Target, a DUF1772-domain-containing protein from Dothideomycetidae: MDSTRISQLLAIPGAFFLGSYNATFSQNVMPHLYSLSPSEVTPIFEKIYHRGAATILPIASIAIAANGYLSYESDTTKRRLYGTAAVLMVATLPLTQIVMGPGINRLIEISKDASLRSKTGTEAEVVKLLKSWVTFNSLRASLHLTAGMLSLYAALS

Starting binder, a 126-residue nanobody: EVQLVESGGGLVQPGGSLRLSCAASGRAFFVYAMAWYRQAPGKGRELVAGISAFGFTNYADSVKGRFTISRDNAKNTLYLQMNSLRPEDTAVYYCAARLFWFFGPPLSPDSRSFYWGQGTLVTVSS

A model of the two together, with the target as the first chain:
């Protein structure tokens, strides 16, 4: 219909989808993998992360742009709500690159090197990295869900 | 994971030009930061040029103004245009890719976490 309605339909369902997508991995996927050996889990993690990135980035980009447009065209309170939603979703990118990146890269390194996968101590290291990933991925999920709630509240007001 | 295949290397005279290509297979090329590295005989790999997932570029000082990195996300291809080639540019050139680099020029990366191609030889000689 009009550009406002189209942008709301992109921003709001997009944010809730991304929040639920991330939350599912932290709540109901990765904890089941802690008991697997490094040889079993690190290749699985690499595949999950590649497909996850391919899913998340297009949807996040669209939802961020839609929230930015809604903020620009709105006044006063709605401008702040949509703008904050956009900022929260953008914040997931430096969270991923700076905070989560080193652990992700270490897991990928282990997945590529058979001698690392069999080395004493690697099993404990992998579990620690996965648990850390679960914690920060839960924060990513919370950022997306909060953004969706702000945008929805603005749209319903 | 991504698979990378370099092409376009060869023999060229000093002052000449050459264009390297790196074809990436697999989905979601657009989420990768990409880079060109080179390795001369008896030396370690060094960064030549990088381009982030969002298009931010950086260059080694030795190639600034002569080399241009670019990407075509529709063709899943990374390019390196090399002009004003010098004998010291002689090396095997490698294409590299990593996730999780969205902003700013690529940092000096931990090469152990990269996906690498097999390399293409560039020889600059009269």
């Amino acid at each position: 219909m009009d550009s406002t309605r189209i942008s709301q339909l992109l921003a709001i369902p997009g944010a809730f989808f991304l929040g639920s997508y991330n939350a599912t991995f932290s709540q109901n996927v990765m904890p089941h993998l802690y008991s697997l050996s490094p040889s079993e889990v690190t290749p699985i993690f690499e595949k999950i992360y590649h497909r996850g990135a391919a899913t998340i980035l297009p949807i996040a980009s669209i939802a961020i742009a839609a929230n930015g447009y809604l903020s620009y065209e709105s006044d006063t309170t709605k401008r702040r709500l949509y703008g904050t939603a956009a900022v929260l979703m953008v914040a997931t990118l430096p969270l991923t690159q700076i905070v989560m990146g080193p652990g992700i890269n270490r897991l990928i390194e282990i997945s590529k090197d058979a001698s690392l996968r069999s080395k004493t101590g690697t099993e404990a290291e992998v579990v620690k990295l996965l648990k850390s990933w679960v914690t920060f991925n839960s924060l990513r999920a919370s950022l997306h869900l909060t953004a969706g709630m702000l945008s929805l509240y603005a749209a319903l007001s | 994971e991504v698979q990378l295949v370099e092409s376009g290397g060869g023999l060229v005279q000093p002052g000449g030009s050459l264009r390297l290509s790196c074809a990436a297979s697999g989905r979601a090329f657009f989420v990768y930061a990409m880079a060109w590295y080179r390795q001369a005989p008896g030396k370690g790999r060094e960064l030549v040029a990088g381009i982030s997932a969002f298009g931010f570029t950086n260059y080694a000082d030795s190639v600034k103004g002569r080399f241009t990195i670019s990407r075509d996300n529709a063709k899943n291809t990374l390019y390196l245009q090399m002009n004003s080639l010098r004998p010291e540019d002689t090396a095997v050139y490698y294409c590299a890719a990593r996730l999780f680099w969205f902003f700013g020029p690529p940092l000096s990366p931990d090469s152990r976490s990269f996906y690498w191609g097999q390399g293409t030889l560039v020889t600059v000689s009269s």

The site was helical. Target residues Y49, A53, A54, L57, P58 and L93 offered a mostly nonpolar surface, with polar groups at E46, H50, Q97, N105, E109 and K112. The nanobody laid CDR1 over the H50 to P58 stretch, reached L93 with CDR2 and spread CDR3 across much of the site. Numbering ran sequentially along each chain, with no antibody scheme. All structures and binding outcomes were computed, with no measurements behind them. Each mutant was made from the best design so far, called the parent sequence.

Checked W101N, R112K and F114L together in silico; the mutant looked like a downgrade. In the parent sequence, binder W101 lay against target Q97, binder R112 formed a salt bridge with target E109, and binder F114 had a backbone hydrogen bond to target K112. The mutant could not be placed reliably, so no new contacts explained the loss. The edits were dropped.

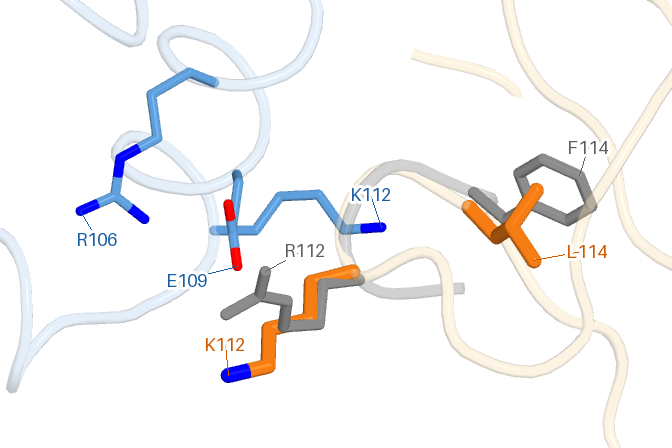
R112K and F114L near target R106, E109 and K112, with old side chains in gray, new ones in orange and target residues in blue. These views use one predicted model apiece and draw its polar contacts as dashes; the discussion ignores those that don't recur across predictions.

Relative to the parent sequence, F100A was predicted to bind far better. The phenylalanine had pressed against target Y49, T96 and I104, whereas alanine only grazed Y49, Q97 and G101. Meanwhile, binder F30 and V31 both gained packing on target A54. Removing the ring may have let CDR1 settle closer in this background. The mutant became the parent sequence.

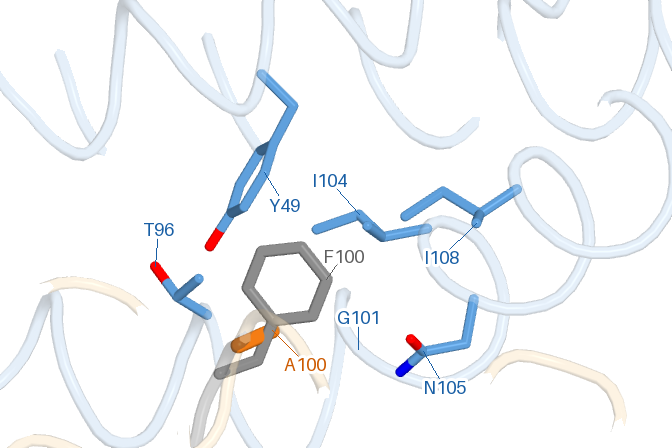
F100A among target Y49, T96, G101 and I104.

With R112T, the modelled complex formed far less readily. Arginine had rested on target E109 and paired with its charge, despite lying near the positive target R106. No dependable pose emerged for the mutant, but short, neutral threonine could not have supplied that salt bridge, a likely cause of the loss. Arginine stayed.

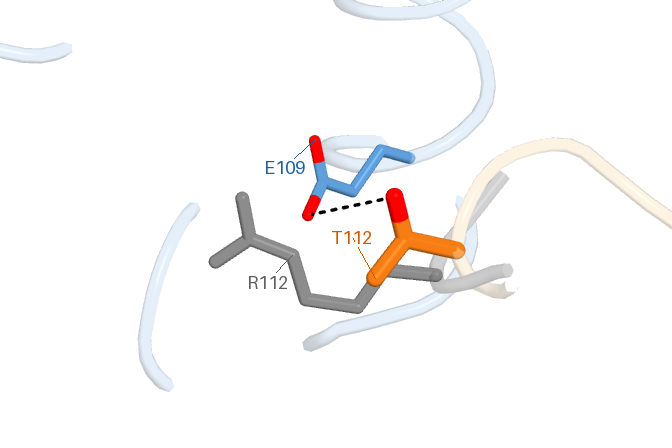
R112T beside target E109.

The predicted grip of the A53I and F102Y mutant tightened. Binder position 53, previously without a steady contact, now brushed target L57. Binder Y102 kept the ring packing on target L57, L93 and T96 and the backbone hydrogen bond to Q97, though it no longer packed against Q97 in this model. Either edit might have improved the fit around L57, and both were carried forward.

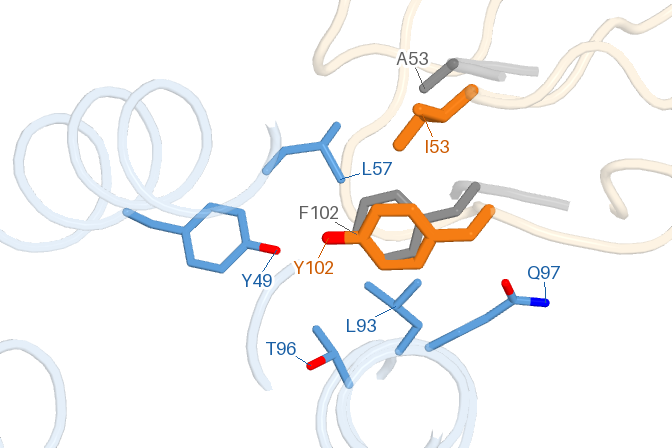
F102Y and A53I with target L57, L93, T96 and Q97.

R98K with F103R was expected to weaken binding greatly. Lysine, like the arginine before it, only skimmed target N105. Binder R103 leaned on target Q97, but lacked phenylalanine's packing on L93 and its backbone hydrogen bond to Q97. A charged side chain plausibly suited that leucine surface poorly, although the edits were not separated. Neither was kept.

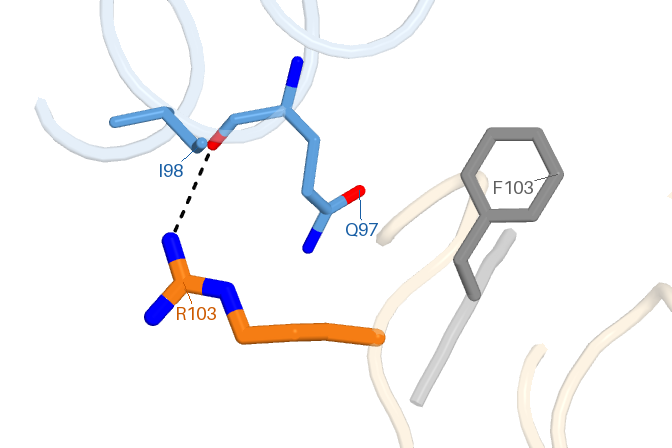
F103R near target Q97 and I98, with the old binder laid onto the new pose.

A computational check of A28L with F30I pointed to a poorer binder. Leucine made firmer contact with target A54 than alanine had, while isoleucine held target P58 but lost A54, which the phenylalanine ring had also covered. The shorter, branched side chain may have been unable to span both. The parent sequence stood.

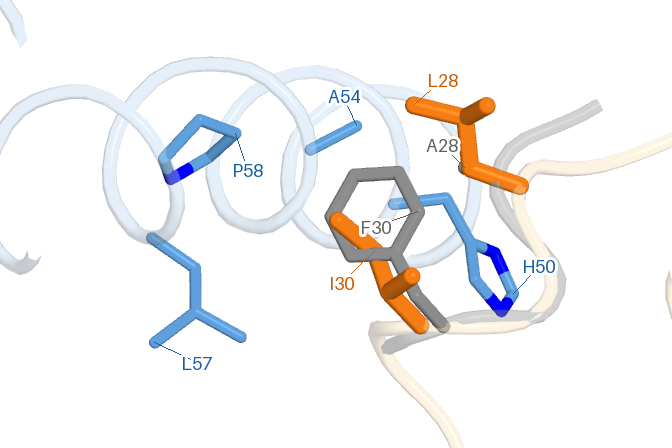
F30I and A28L with target H50, A54, L57 and P58.

Compared with the parent sequence, F30Y was predicted to bind about the same. Tyrosine preserved the packing on target A54 and P58 and added a hydrogen bond to the A54 backbone. That bond perhaps only repaid the cost of taking the hydroxyl away from water. The edit was not adopted from this mutant.

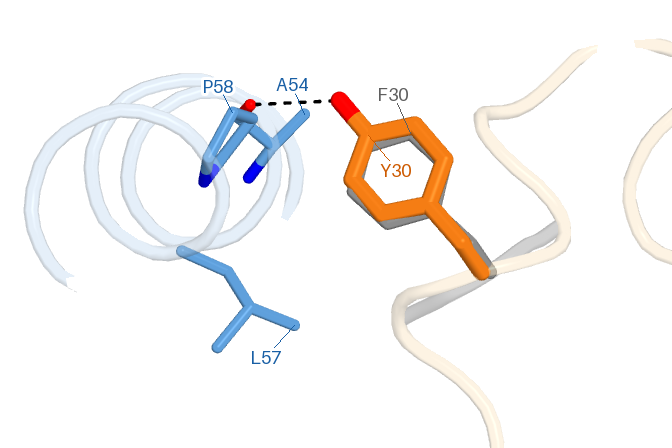
F30Y against target A54, L57 and P58.

When the binder took A28P, F30Y and R98I, its complex was predicted to form more readily. Proline settled onto target A54, tyrosine again bonded to the A54 backbone, and position 98 gave up its faint contact with target N105. Elsewhere, binder R27 gained a salt bridge to target E46 and a hydrogen bond to H50, and binder A100 gained a backbone hydrogen bond to target Y49.

Since F30Y alone had been neutral, the gain probably needed at least one of the other edits. Proline restricts the backbone and might have steadied CDR1, but it was not tested alone. All three edits entered the parent sequence.

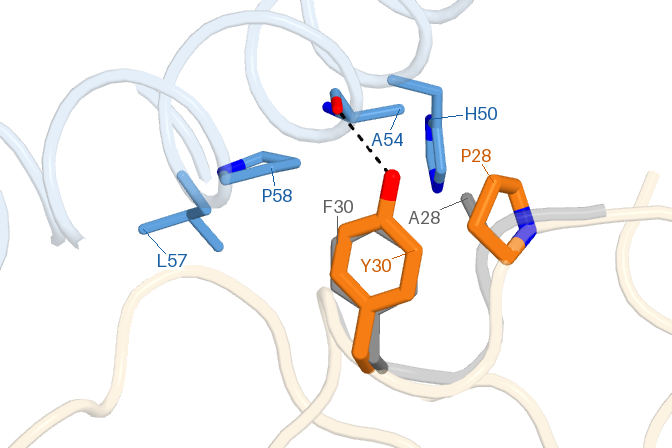
F30Y and A28P with target H50, A54, L57 and P58.

The computed grip of the R27Y and Y30V mutant loosened sharply. Binder Y27 still lay against target H50, but arginine's hydrogen bond there and its salt bridge to E46 were gone. Valine made no lasting contact where tyrosine had covered target A54 and P58. Either loss could have mattered, and both edits were discarded.

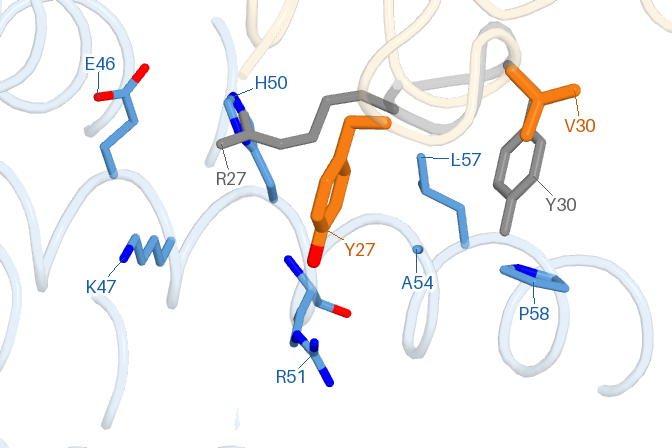
R27Y and Y30V with target E46, H50, A54 and P58.

P28A with R112L was expected to weaken binding. Alanine only grazed target H50 and A54, and neighboring binder R27 lost its side-chain bonds to target E46 and H50, consistent with proline having positioned it. Leucine gave up the salt bridge to target E109 and just reached N105. With both charge pairs broken, neither edit could take sole blame. The parent sequence was retained.

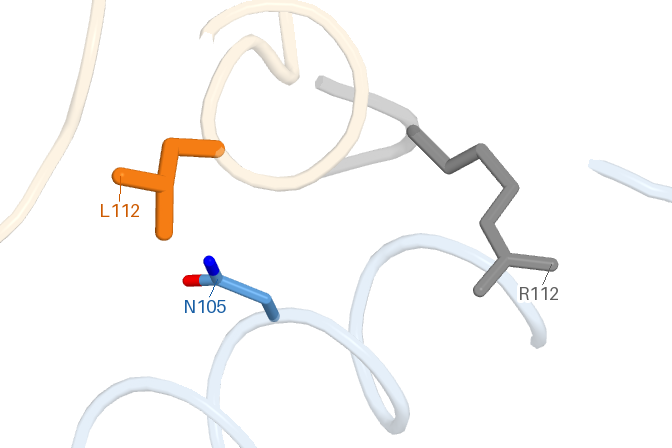
R112L near target N105, with the old binder laid onto the new pose.

Checked Y32L in silico; it looked like a large downgrade. Tyrosine had both packed against target H50 and hydrogen-bonded to it, while leucine hardly reached it. Binder V31 also lost target L57, and binder A100 lost its bond to target Y49. The ring and hydroxyl apparently helped seat the surrounding loops as well, so tyrosine stayed.

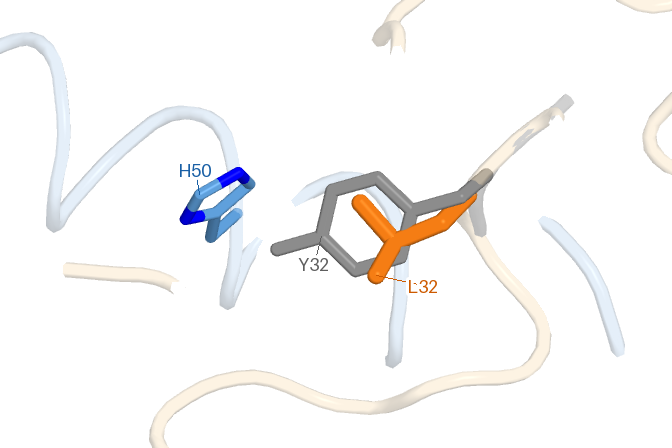
Y32L beside target H50.

Relative to the parent sequence, L99F was predicted to bind worse. Phenylalanine met the same target residues as leucine, Y49, H50 and I108, but adjacent binder A100 lost its backbone hydrogen bond to Y49. The larger ring may have displaced the loop without finding a new partner. Leucine was kept.

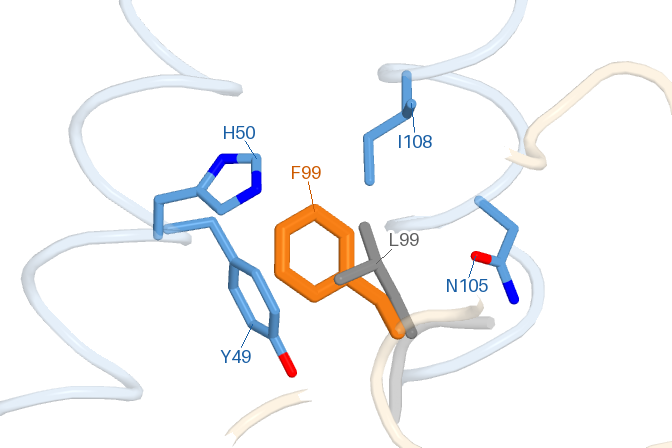
L99F among target Y49, H50, N105 and I108.

With F54H, F103Y and D110T, the complex was predicted to form much less readily. Binder F54 and F103 had both covered target L93, with F103 also on P94, while binder D110 sat near the like-charged target E109. More polar rings might have cost more than removing that repulsion saved, but no trustworthy pose was available to check this. None was carried forward.

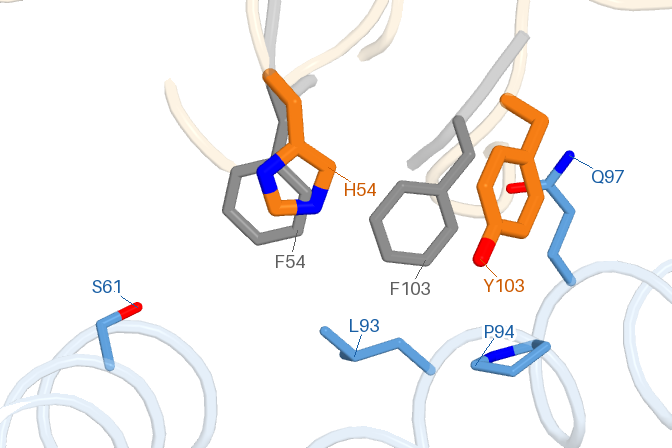
F103Y and F54H near target L93, P94 and Q97, with the mutant laid onto the earlier design's pose.

The modelled grip of the Y30F, N58G and A100F mutant neither tightened nor loosened appreciably. Binder F30 lost the hydroxyl's bond but covered target A54, L57 and P58, and binder position 58 still had no steady contact. Binder F100 traded the backbone bond to target Y49 for packing on Y49, Q97, G101, I104 and N105. The ring whose removal had helped earlier was thus either tolerated in this background or offset by the accompanying edits. The parent sequence was unchanged.

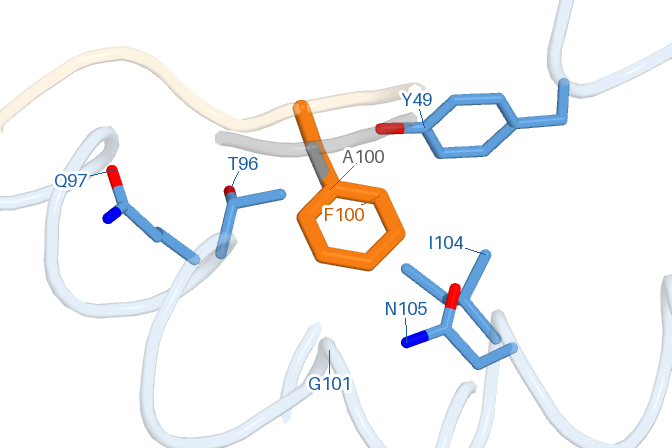
A100F among target Y49, Q97, G101, I104 and N105.

R27Y, V31A and F54Q together were expected to weaken binding substantially. Binder Y27 lacked the salt bridge to target E46 and only brushed H50. Alanine retained target A53 but lost A54 and L57, and glutamine no longer held target L93. Charge pairing and nonpolar packing fell away together, so their shares were unclear. The edits were dropped.

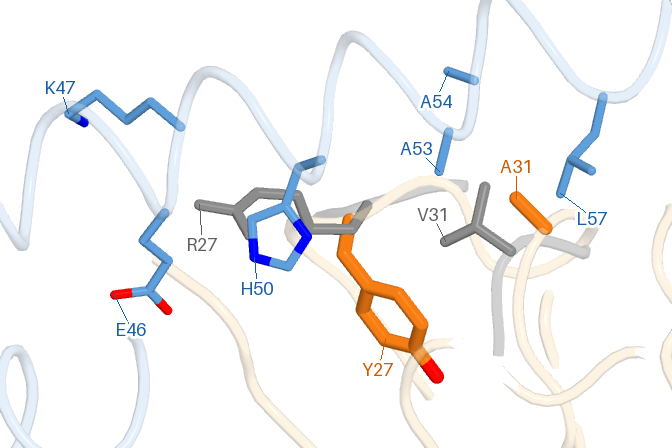
V31A and R27Y with target E46, H50, A53, A54 and L57.

Checked V31W, W101S and S113Y in silico; the result looked like a much poorer binder. Binder V31 had fitted against target A53, A54 and L57, binder W101 against target Q97, and binder S113 had hydrogen-bonded to target N105 and K112. Crowding by the new rings was conceivable, but the mutant had no reliable placement to show a cause. It was set aside.

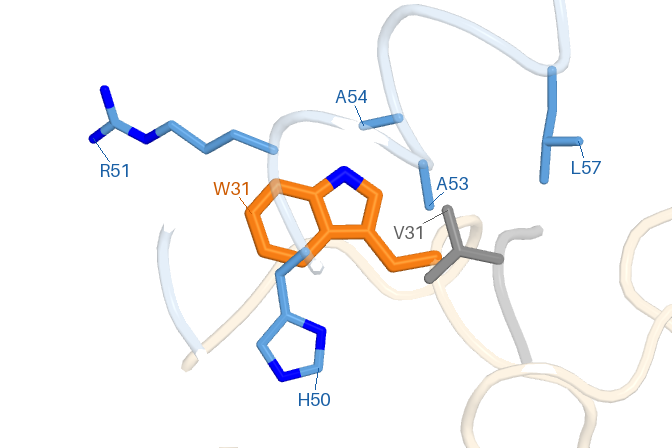
V31W near target H50, A53, A54 and L57.

The best design carried A28P, F30Y, A53I, R98I, F100A and F102Y. It was predicted to bind far better than the starting nanobody, with a confidently modelled interface.

Final sequence: EVQLVESGGGLVQPGGSLRLSCAASGRPFYVYAMAWYRQAPGKGRELVAGISIFGFTNYADSVKGRFTISRDNAKNTLYLQMNSLRPEDTAVYYCAAILAWYFGPPLSPDSRSFYWGQGTLVTVSS

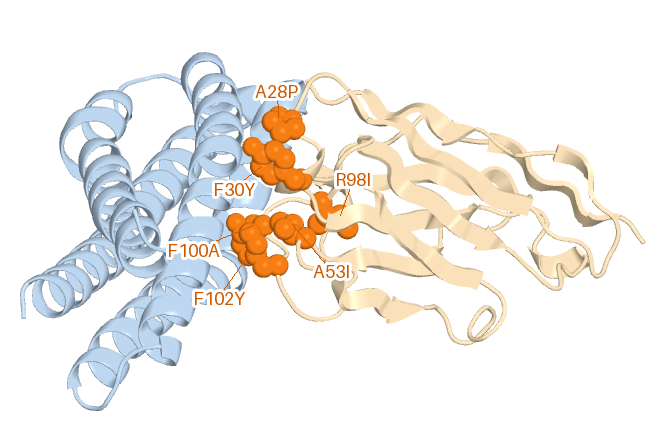
The whole final complex, with the target in pale blue, the binder in pale orange and side chains that differ from the start as orange spheres.

Overall, the predictions favored nonpolar packing flanked by specific polar contacts. Single edits gave the clearest support to binder Y32 on target H50, binder R112 paired with target E109, and leucine over phenylalanine at binder position 99. Alanine at binder position 100 brought a large gain, though possibly one that depended on background, and either phenylalanine or tyrosine served at position 30 over target A54 and P58.

Combined edits more tentatively favored binder R27, next to P28, for reaching target E46 and H50, and a compact valine at binder position 31. They also favored binder F54, Y102 and F103 around target L93, with backbone hydrogen bonds to target Q97. The changes the predictions argued against were replacing the salt-bridging arginines, swapping the CDR1 rings for aliphatic side chains, and putting more polar residues at binder positions 54 and 103.